A minibinder against a bacterial DUF1801 domain-containing protein

The starting design is a helical minibinder of 67 residues that rests its first helix and the following loop against a bacterial DUF1801 domain-containing protein. All structures and outcomes described here are computed, and none has been measured.

Target sequence: MPESYIDSLRAVESAMRFAPPDMLEILLEVRSIALGVKPDAAQRIRRTGITLFDPRKGGTITGGICFVDILEGFVRVRFGRGVFLDDPKELLRGKQKYMRYLNIHSFSDAPWEDLESVIRESAMLDESVVRNSPLWPVHTRKGRGTQ

Starting design: PSQAYREASAAVYMGYEPDDIAPEDLGEAYKEAIRLGNFDLARRILEKVLRQAPEDPSFLERFKRAA

Predicted structure:
Amino acid sequence: MPESYIDSLRAVESAMRFAPPDMLEILLEVRSIALGVKPDAAQRIRRTGITLFDPRKGGTITGGICFVDILEGFVRVRFGRGVFLDDPKELLRGKQKYMRYLNIHSFSDAPWEDLESVIRESAMLDESVVRNSPLWPVHTRKGRGTQ
Amino acid sequence: PSQAYREASAAVYMGYEPDDIAPEDLGEAYKEAIRLGNFDLARRILEKVLRQAPEDPSFLERFKRAA
């Protein structure tokens, strides 16, 4: 394990000590899966959760892999570009334009292998696919629309 | 365009919440929300910044400079 990985784990545990132990365990497993998929992912700690992102692509928004939040009685894993992800098992929920999510209520019932697959799709999502989509904001696609 | 501009533009157009936006990008996101007439988002960004300002006065100054 890289030294920065160990330091960031301790930081997450400290920041999330408000959480019930079972919710923290779920958040930490999601984190572990994301870092297994993308070992050089960066992490942003938020008040009630964490964001994993690829710093080579951008910040938490443009480089976002997943947002993990501890809520009352469950952990929510959000995918900012969820609408673009290949999700053949229909694991993800949500009606928002882009964002999709999964709620995890217990460690033992979580679909960890399927979640890893979705996290991998999110981490590997090509930025050009997103920018060229008709779902992407018109201002950012204006030059492309004339090709 | 800068990385902060790209982050802010994406956040505003894709409808992210202020709490999802990195603190250092909130000023650009505020400006972008205003530019596009999304005054509800601009208000919510400002509210988040003002909630944090008593804890970190330099944060408010950085936000003002960007906005």

On the binder's first helix, Glu7 hydrogen bonds to the target loop running from Gly59 to Thr62. Ala11 lies against target Ile61, Tyr13 against Pro137 and His139, and Met14 against Tyr98 and Trp136. In the binder's loop, Tyr16 meets target Ile61, Phe67 and Met99, while Asp20 pairs with Arg78. From the second helix, Pro23 and Glu24 reach target Arg44.

The first step is A11E, and the modelled variant is a much weaker binder. The small alanine sat against target Ile61, whereas the glutamate binds the backbone of target Lys97 to Met99 in a different pose. The original fit probably has no room for a long, charged side chain.

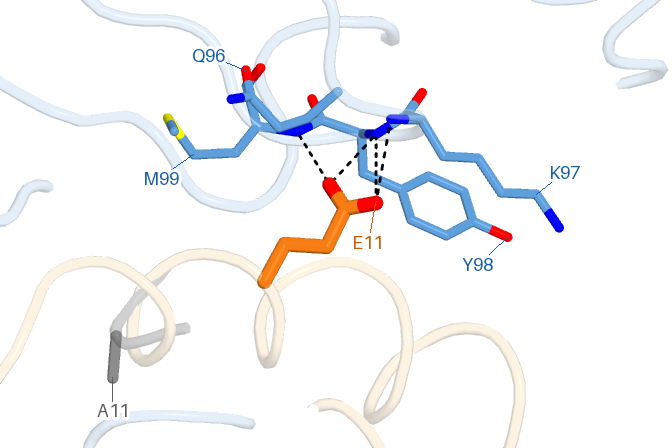
A11E near target Gln96 to Met99, with the old binder laid onto the new pose, the old side chain gray, the new one orange and target residues blue. Each close-up shows one of several predicted models, with close polar atoms joined by dashes; the text goes by what most predictions agree on, which may be fewer bonds.

Under E7K/M14R/Y16F, predicted affinity moves sharply downward, and the binder has no reliable placement. Positive charges replace both the acid that held the target loop and the methionine against target Trp136, and Tyr16 loses its hydroxyl. The blame cannot be divided among them.

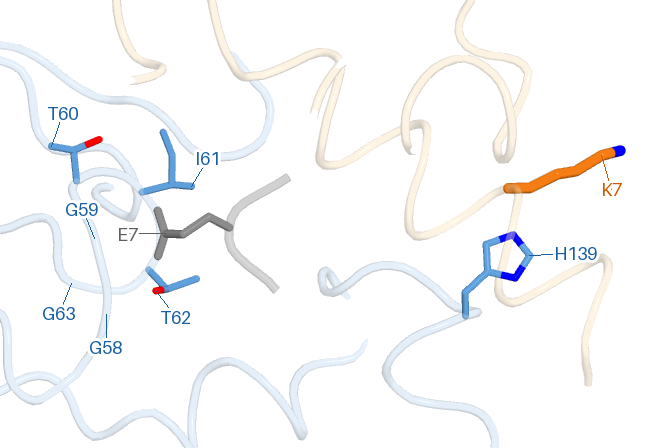
E7K overlaid on the earlier pose, beside target Gly58 to Gly63 and His139.

When you put Y16M/P23E into the binder, predicted affinity falls steeply. No convincing complex forms. Removing the ring from target Ile61 and Phe67 could be responsible, as could replacing the proline beside target Arg44.

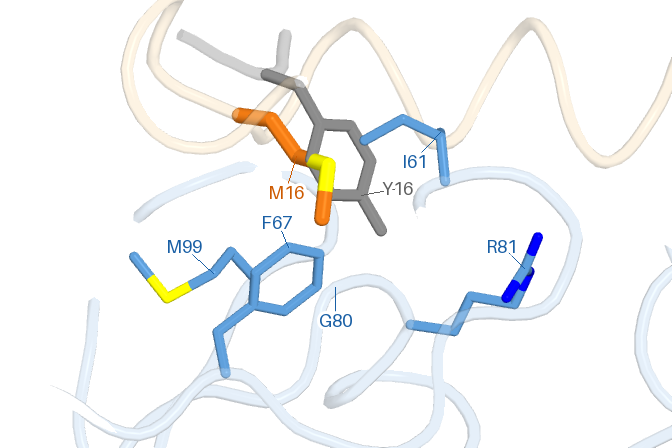
Y16M with target Ile61, Phe67, Gly80, Arg81 and Met99.

R6A/Y13M/D20E pushes predicted binding downward. Position 6 only grazes target Thr62 either way, and Glu20 keeps the salt bridge to target Arg78. Met13 holds target Pro137 but trades His139 for Arg141, and binder Tyr16 leaves target Met99. These small shifts do not single out a cause.

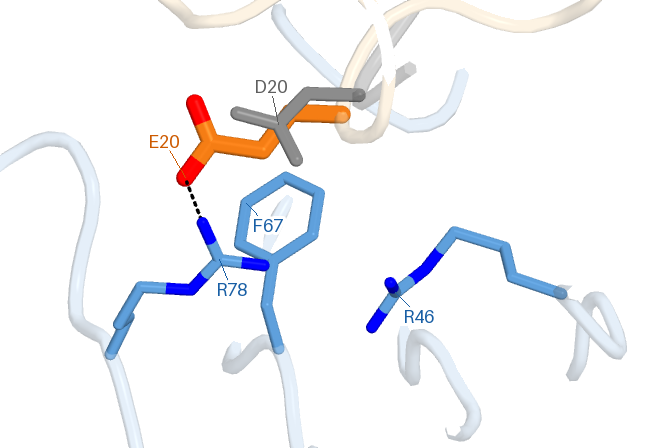
D20E with target Arg46, Phe67 and Arg78.

The P1M variant looks no different as a binder in the model. Neither residue at this terminus has lasting contact with the target, and the starting sequence remains the working design.

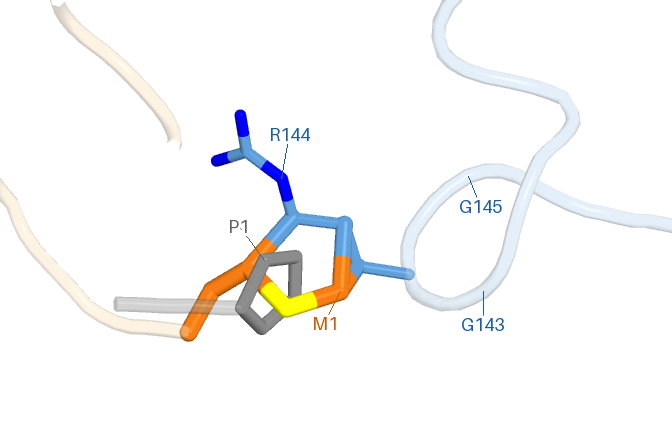
P1M with target Gly143, Arg144 and Gly145.

Under E7D, computed affinity hardly moves. The shorter acid keeps the hydrogen bonds to the target loop and adds one to the Thr60 backbone. Binder Gln3 picks up target Gly58, while binder Asp20 loses its backbone bond to target Thr60. Either acid seems to serve, and Glu7 stays.

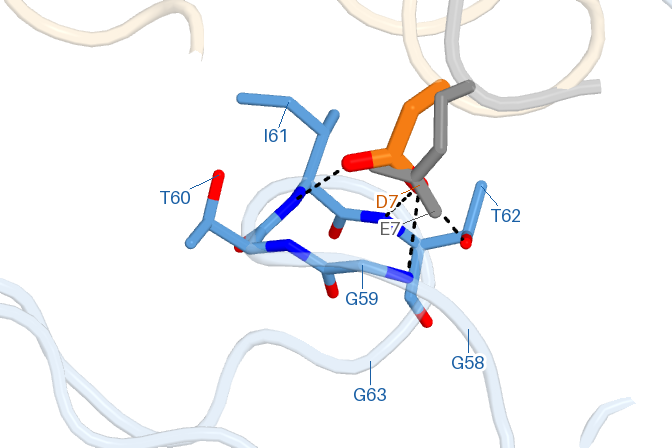
E7D against target Gly58 to Gly63.

With E7M in the binder, predicted affinity drops heavily, and the pose becomes uncertain. Methionine has roughly glutamate's reach but no carboxylate to accept hydrogen bonds from backbone amides. Taken with the aspartate result, this suggests that the target loop wants the acid group more than a particular length.

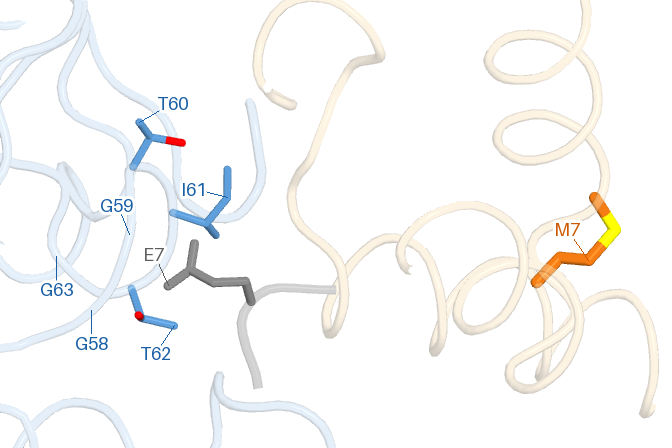
E7M overlaid on the earlier pose, beside target Gly58 to Gly63.

E7P/Y16R/L36Y sends predicted binding far downward, leaving no dependable pose. Proline removes the acid and may distort the first helix, while arginine brings charge to the greasy patch at target Ile61 and Phe67. Binder Leu36 had no regular target contact, and its share is unknown.

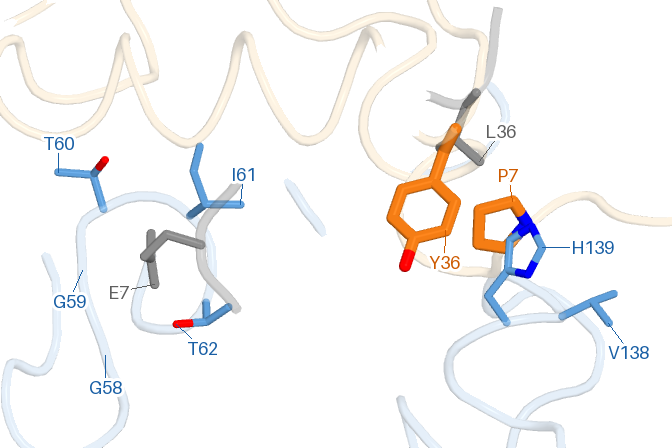
E7P and L36Y overlaid on the earlier pose, with target Gly58 to Thr62, Val138 and His139.

Modelled with the target, M14A is a far weaker binder, without a settled position. A methyl group cannot span the distance methionine covered to target Tyr98 and Trp136, so that hydrophobic contact probably anchors the helix.

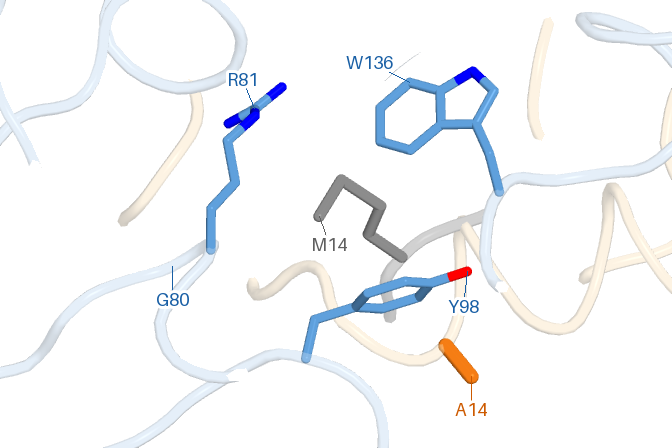
M14A overlaid on the earlier pose, with target Gly80, Arg81, Tyr98 and Trp136.

Under E24F, predicted affinity moves upward. The salt bridge to target Arg44 goes, and the phenylalanine finds no lasting partner. However, binder Asp19 now takes Arg44 through both a salt bridge and a backbone hydrogen bond, and binder Glu7 adds the target Thr60 backbone, though Tyr13 slips off target Pro137. The benefit may be indirect, with Arg44 freed for a better partner. This becomes the working design.

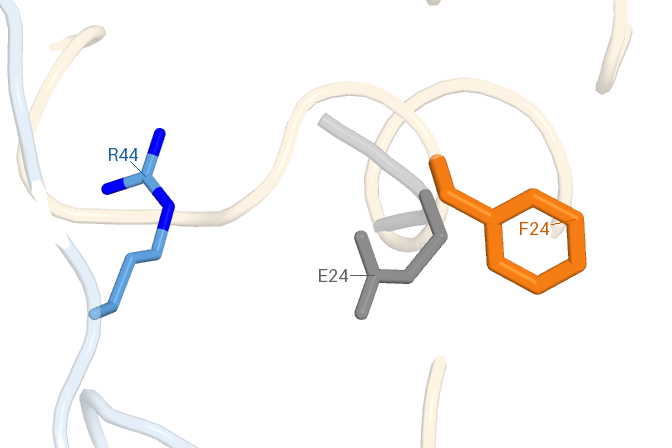
E24F with target Arg44.

Put Q3V/D19L into that binder and expected affinity falls a long way. Val3 cannot make the glutamine's hydrogen bond to target Thr62. Leu19 keeps the backbone bond to target Arg44 but loses the salt bridge and the contacts with Arg46 and Arg47, and binder Asp56 also leaves Arg47. Leucine seems ill suited to these arginines, although Q3V may contribute.

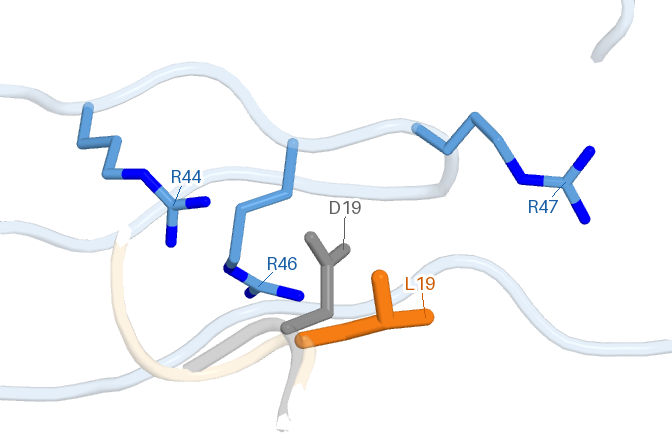
D19L with target Arg44, Arg46 and Arg47.

E7K/E55N drives predicted binding steeply down, and no trustworthy pose remains. Lysine cannot accept the target loop's hydrogen bonds, and asparagine on the third helix removes the charge that paired with target Arg47. The earlier results at position 7 make lysine the likelier cause.

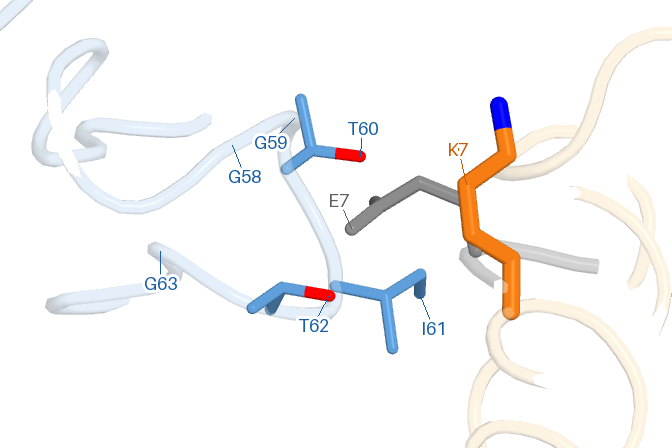
E7K beside target Gly58 to Gly63.

The A22S/E55I variant is predicted to be a stronger binder. Ser22, like the alanine, only brushes target Arg44, and Ile55 lies against target Arg47 in place of the salt bridge. That ion pair appears dispensable, but the contacts do not explain the gain. Both mutations join the working design.

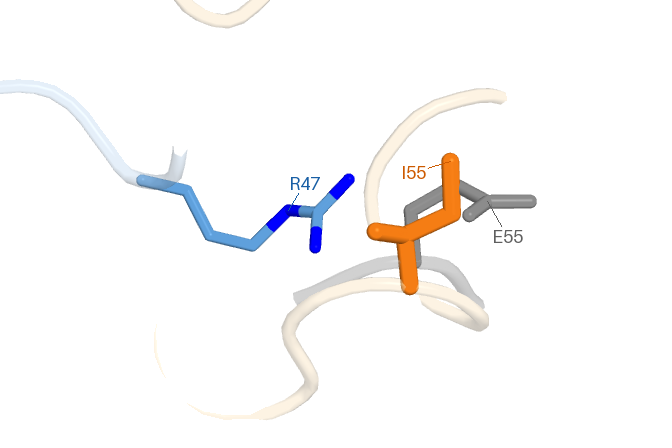
E55I with target Arg47.

Under E7Y, modelled affinity plunges, and the binder cannot be placed with any assurance. A bulky ring with one hydroxyl is presumably a poor substitute for a carboxylate gathering several bonds from target Gly59 to Thr62.

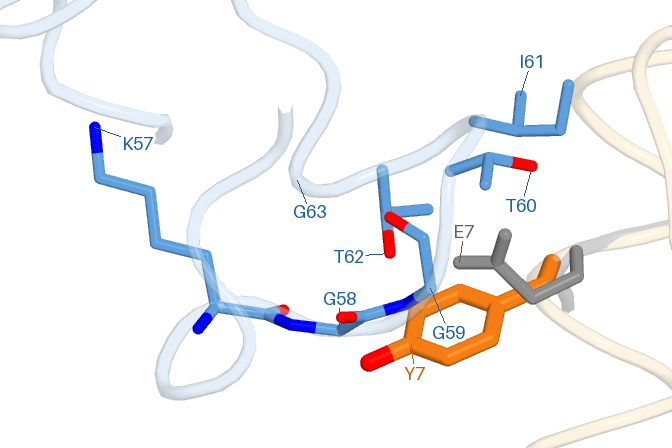
E7Y overlaid on the earlier pose, beside target Lys57 to Gly63.

When A10E/D20S/K64R goes in, predicted affinity rises. Ala10 scarcely reached target Ile61, whereas Glu10 lies against Ile61 and Trp136 and forms a salt bridge with Arg81. Ser20 swaps the salt bridge to target Arg78 for a hydrogen bond, keeping Thr60 and Phe67, and position 64 stays off the interface. Binder Tyr13 gains target Pro137 and His139, and Met14 gains Pro137. Against that, binder Tyr16 loses target Met99, and Asp19 loses its Arg44 salt bridge and its packing on Arg46. Glu10 is an attractive explanation but is not tested alone, and all three mutations carry forward.

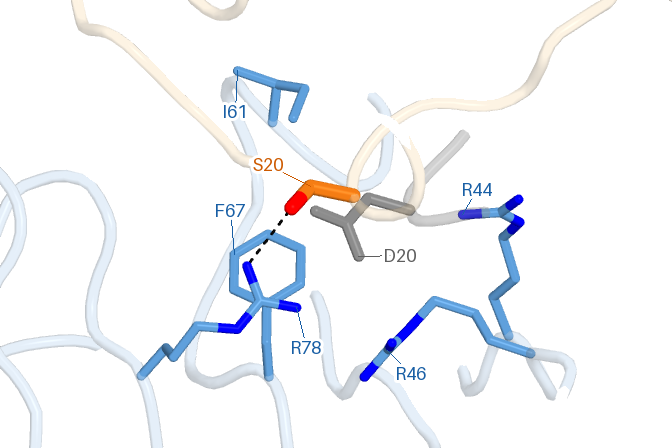
D20S with target Arg44, Arg46, Ile61, Phe67 and Arg78.

Y16V/S22M pushes computed binding far down, with no clear pose left. Valine is probably too short to cover target Ile61, Phe67 and Gly80 as tyrosine did, though the larger Met22 near target Arg44 could also interfere.

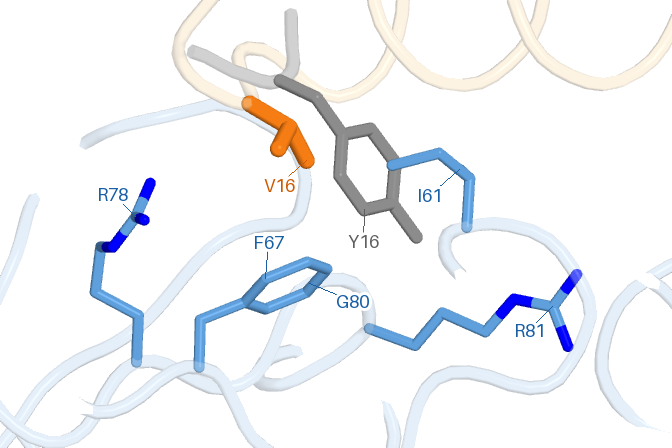
Y16V with target Ile61, Phe67, Arg78, Gly80 and Arg81.

The Y16F/S20D/S22A variant models as a weaker binder. Phe16 keeps the ring's contacts and adds target Met99, Asp20 bridges to target Arg46 and Arg78, and Ala22 stays marginal. Among other shifts, binder Asp19 loses a salt bridge to target Arg46, Glu17 leaves Arg78, and Met14 leaves Pro137. The restored acid may compete with its neighbours for the arginines, but the mutations are not separated, and none is kept.

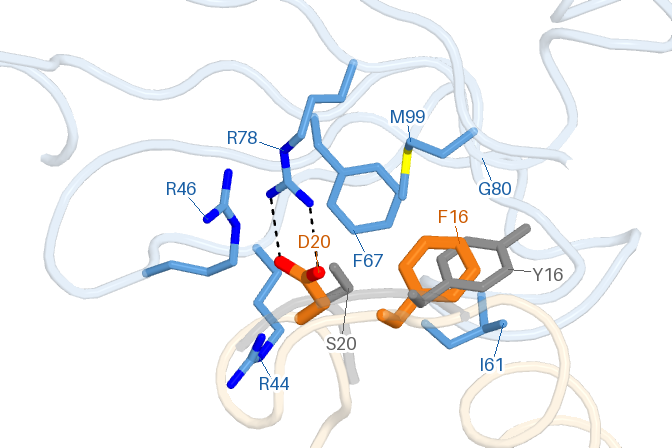
S20D and Y16F with target Arg44, Arg46, Ile61, Phe67, Arg78, Gly80 and Met99.

The best design overall carries A10E/D20S/A22S/E24F/E55I/K64R. It is predicted to bind far better than the start, with a confidently modelled interface.

Final design: PSQAYREASEAVYMGYEPDSISPFDLGEAYKEAIRLGNFDLARRILEKVLRQAPIDPSFLERFRRAA

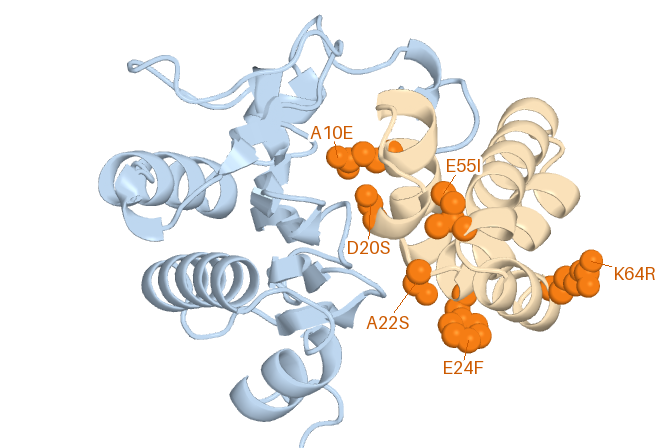
The final complex, with the target pale blue, the binder pale orange and the side chains that differ from the start as orange spheres.

For this target, the predictions favor an acid at binder position 7, glutamate or aspartate, to hold the target loop from Gly59 to Thr62. They also favor a small Ala11 against target Ile61 and a long hydrophobic Met14 against Tyr98 and Trp136. From combined mutations, and so less certainly, they favor an aromatic ring at 16, preferably tyrosine, over target Ile61 and Phe67, with Tyr13 along Pro137 and His139.

The target's arginines seem to want well placed acids more than numerous ones. In the final model, binder Glu10 pairs with target Arg81, and Asp19 with Arg46 and Arg78 despite the nearby target Asp69, while positions 20, 24 and 55 are uncharged. The changes to avoid, on these predictions, are removing the acid at 7, putting a long charged residue at 11 and shortening 14, and probably also losing the ring at 16 or the acid at 19.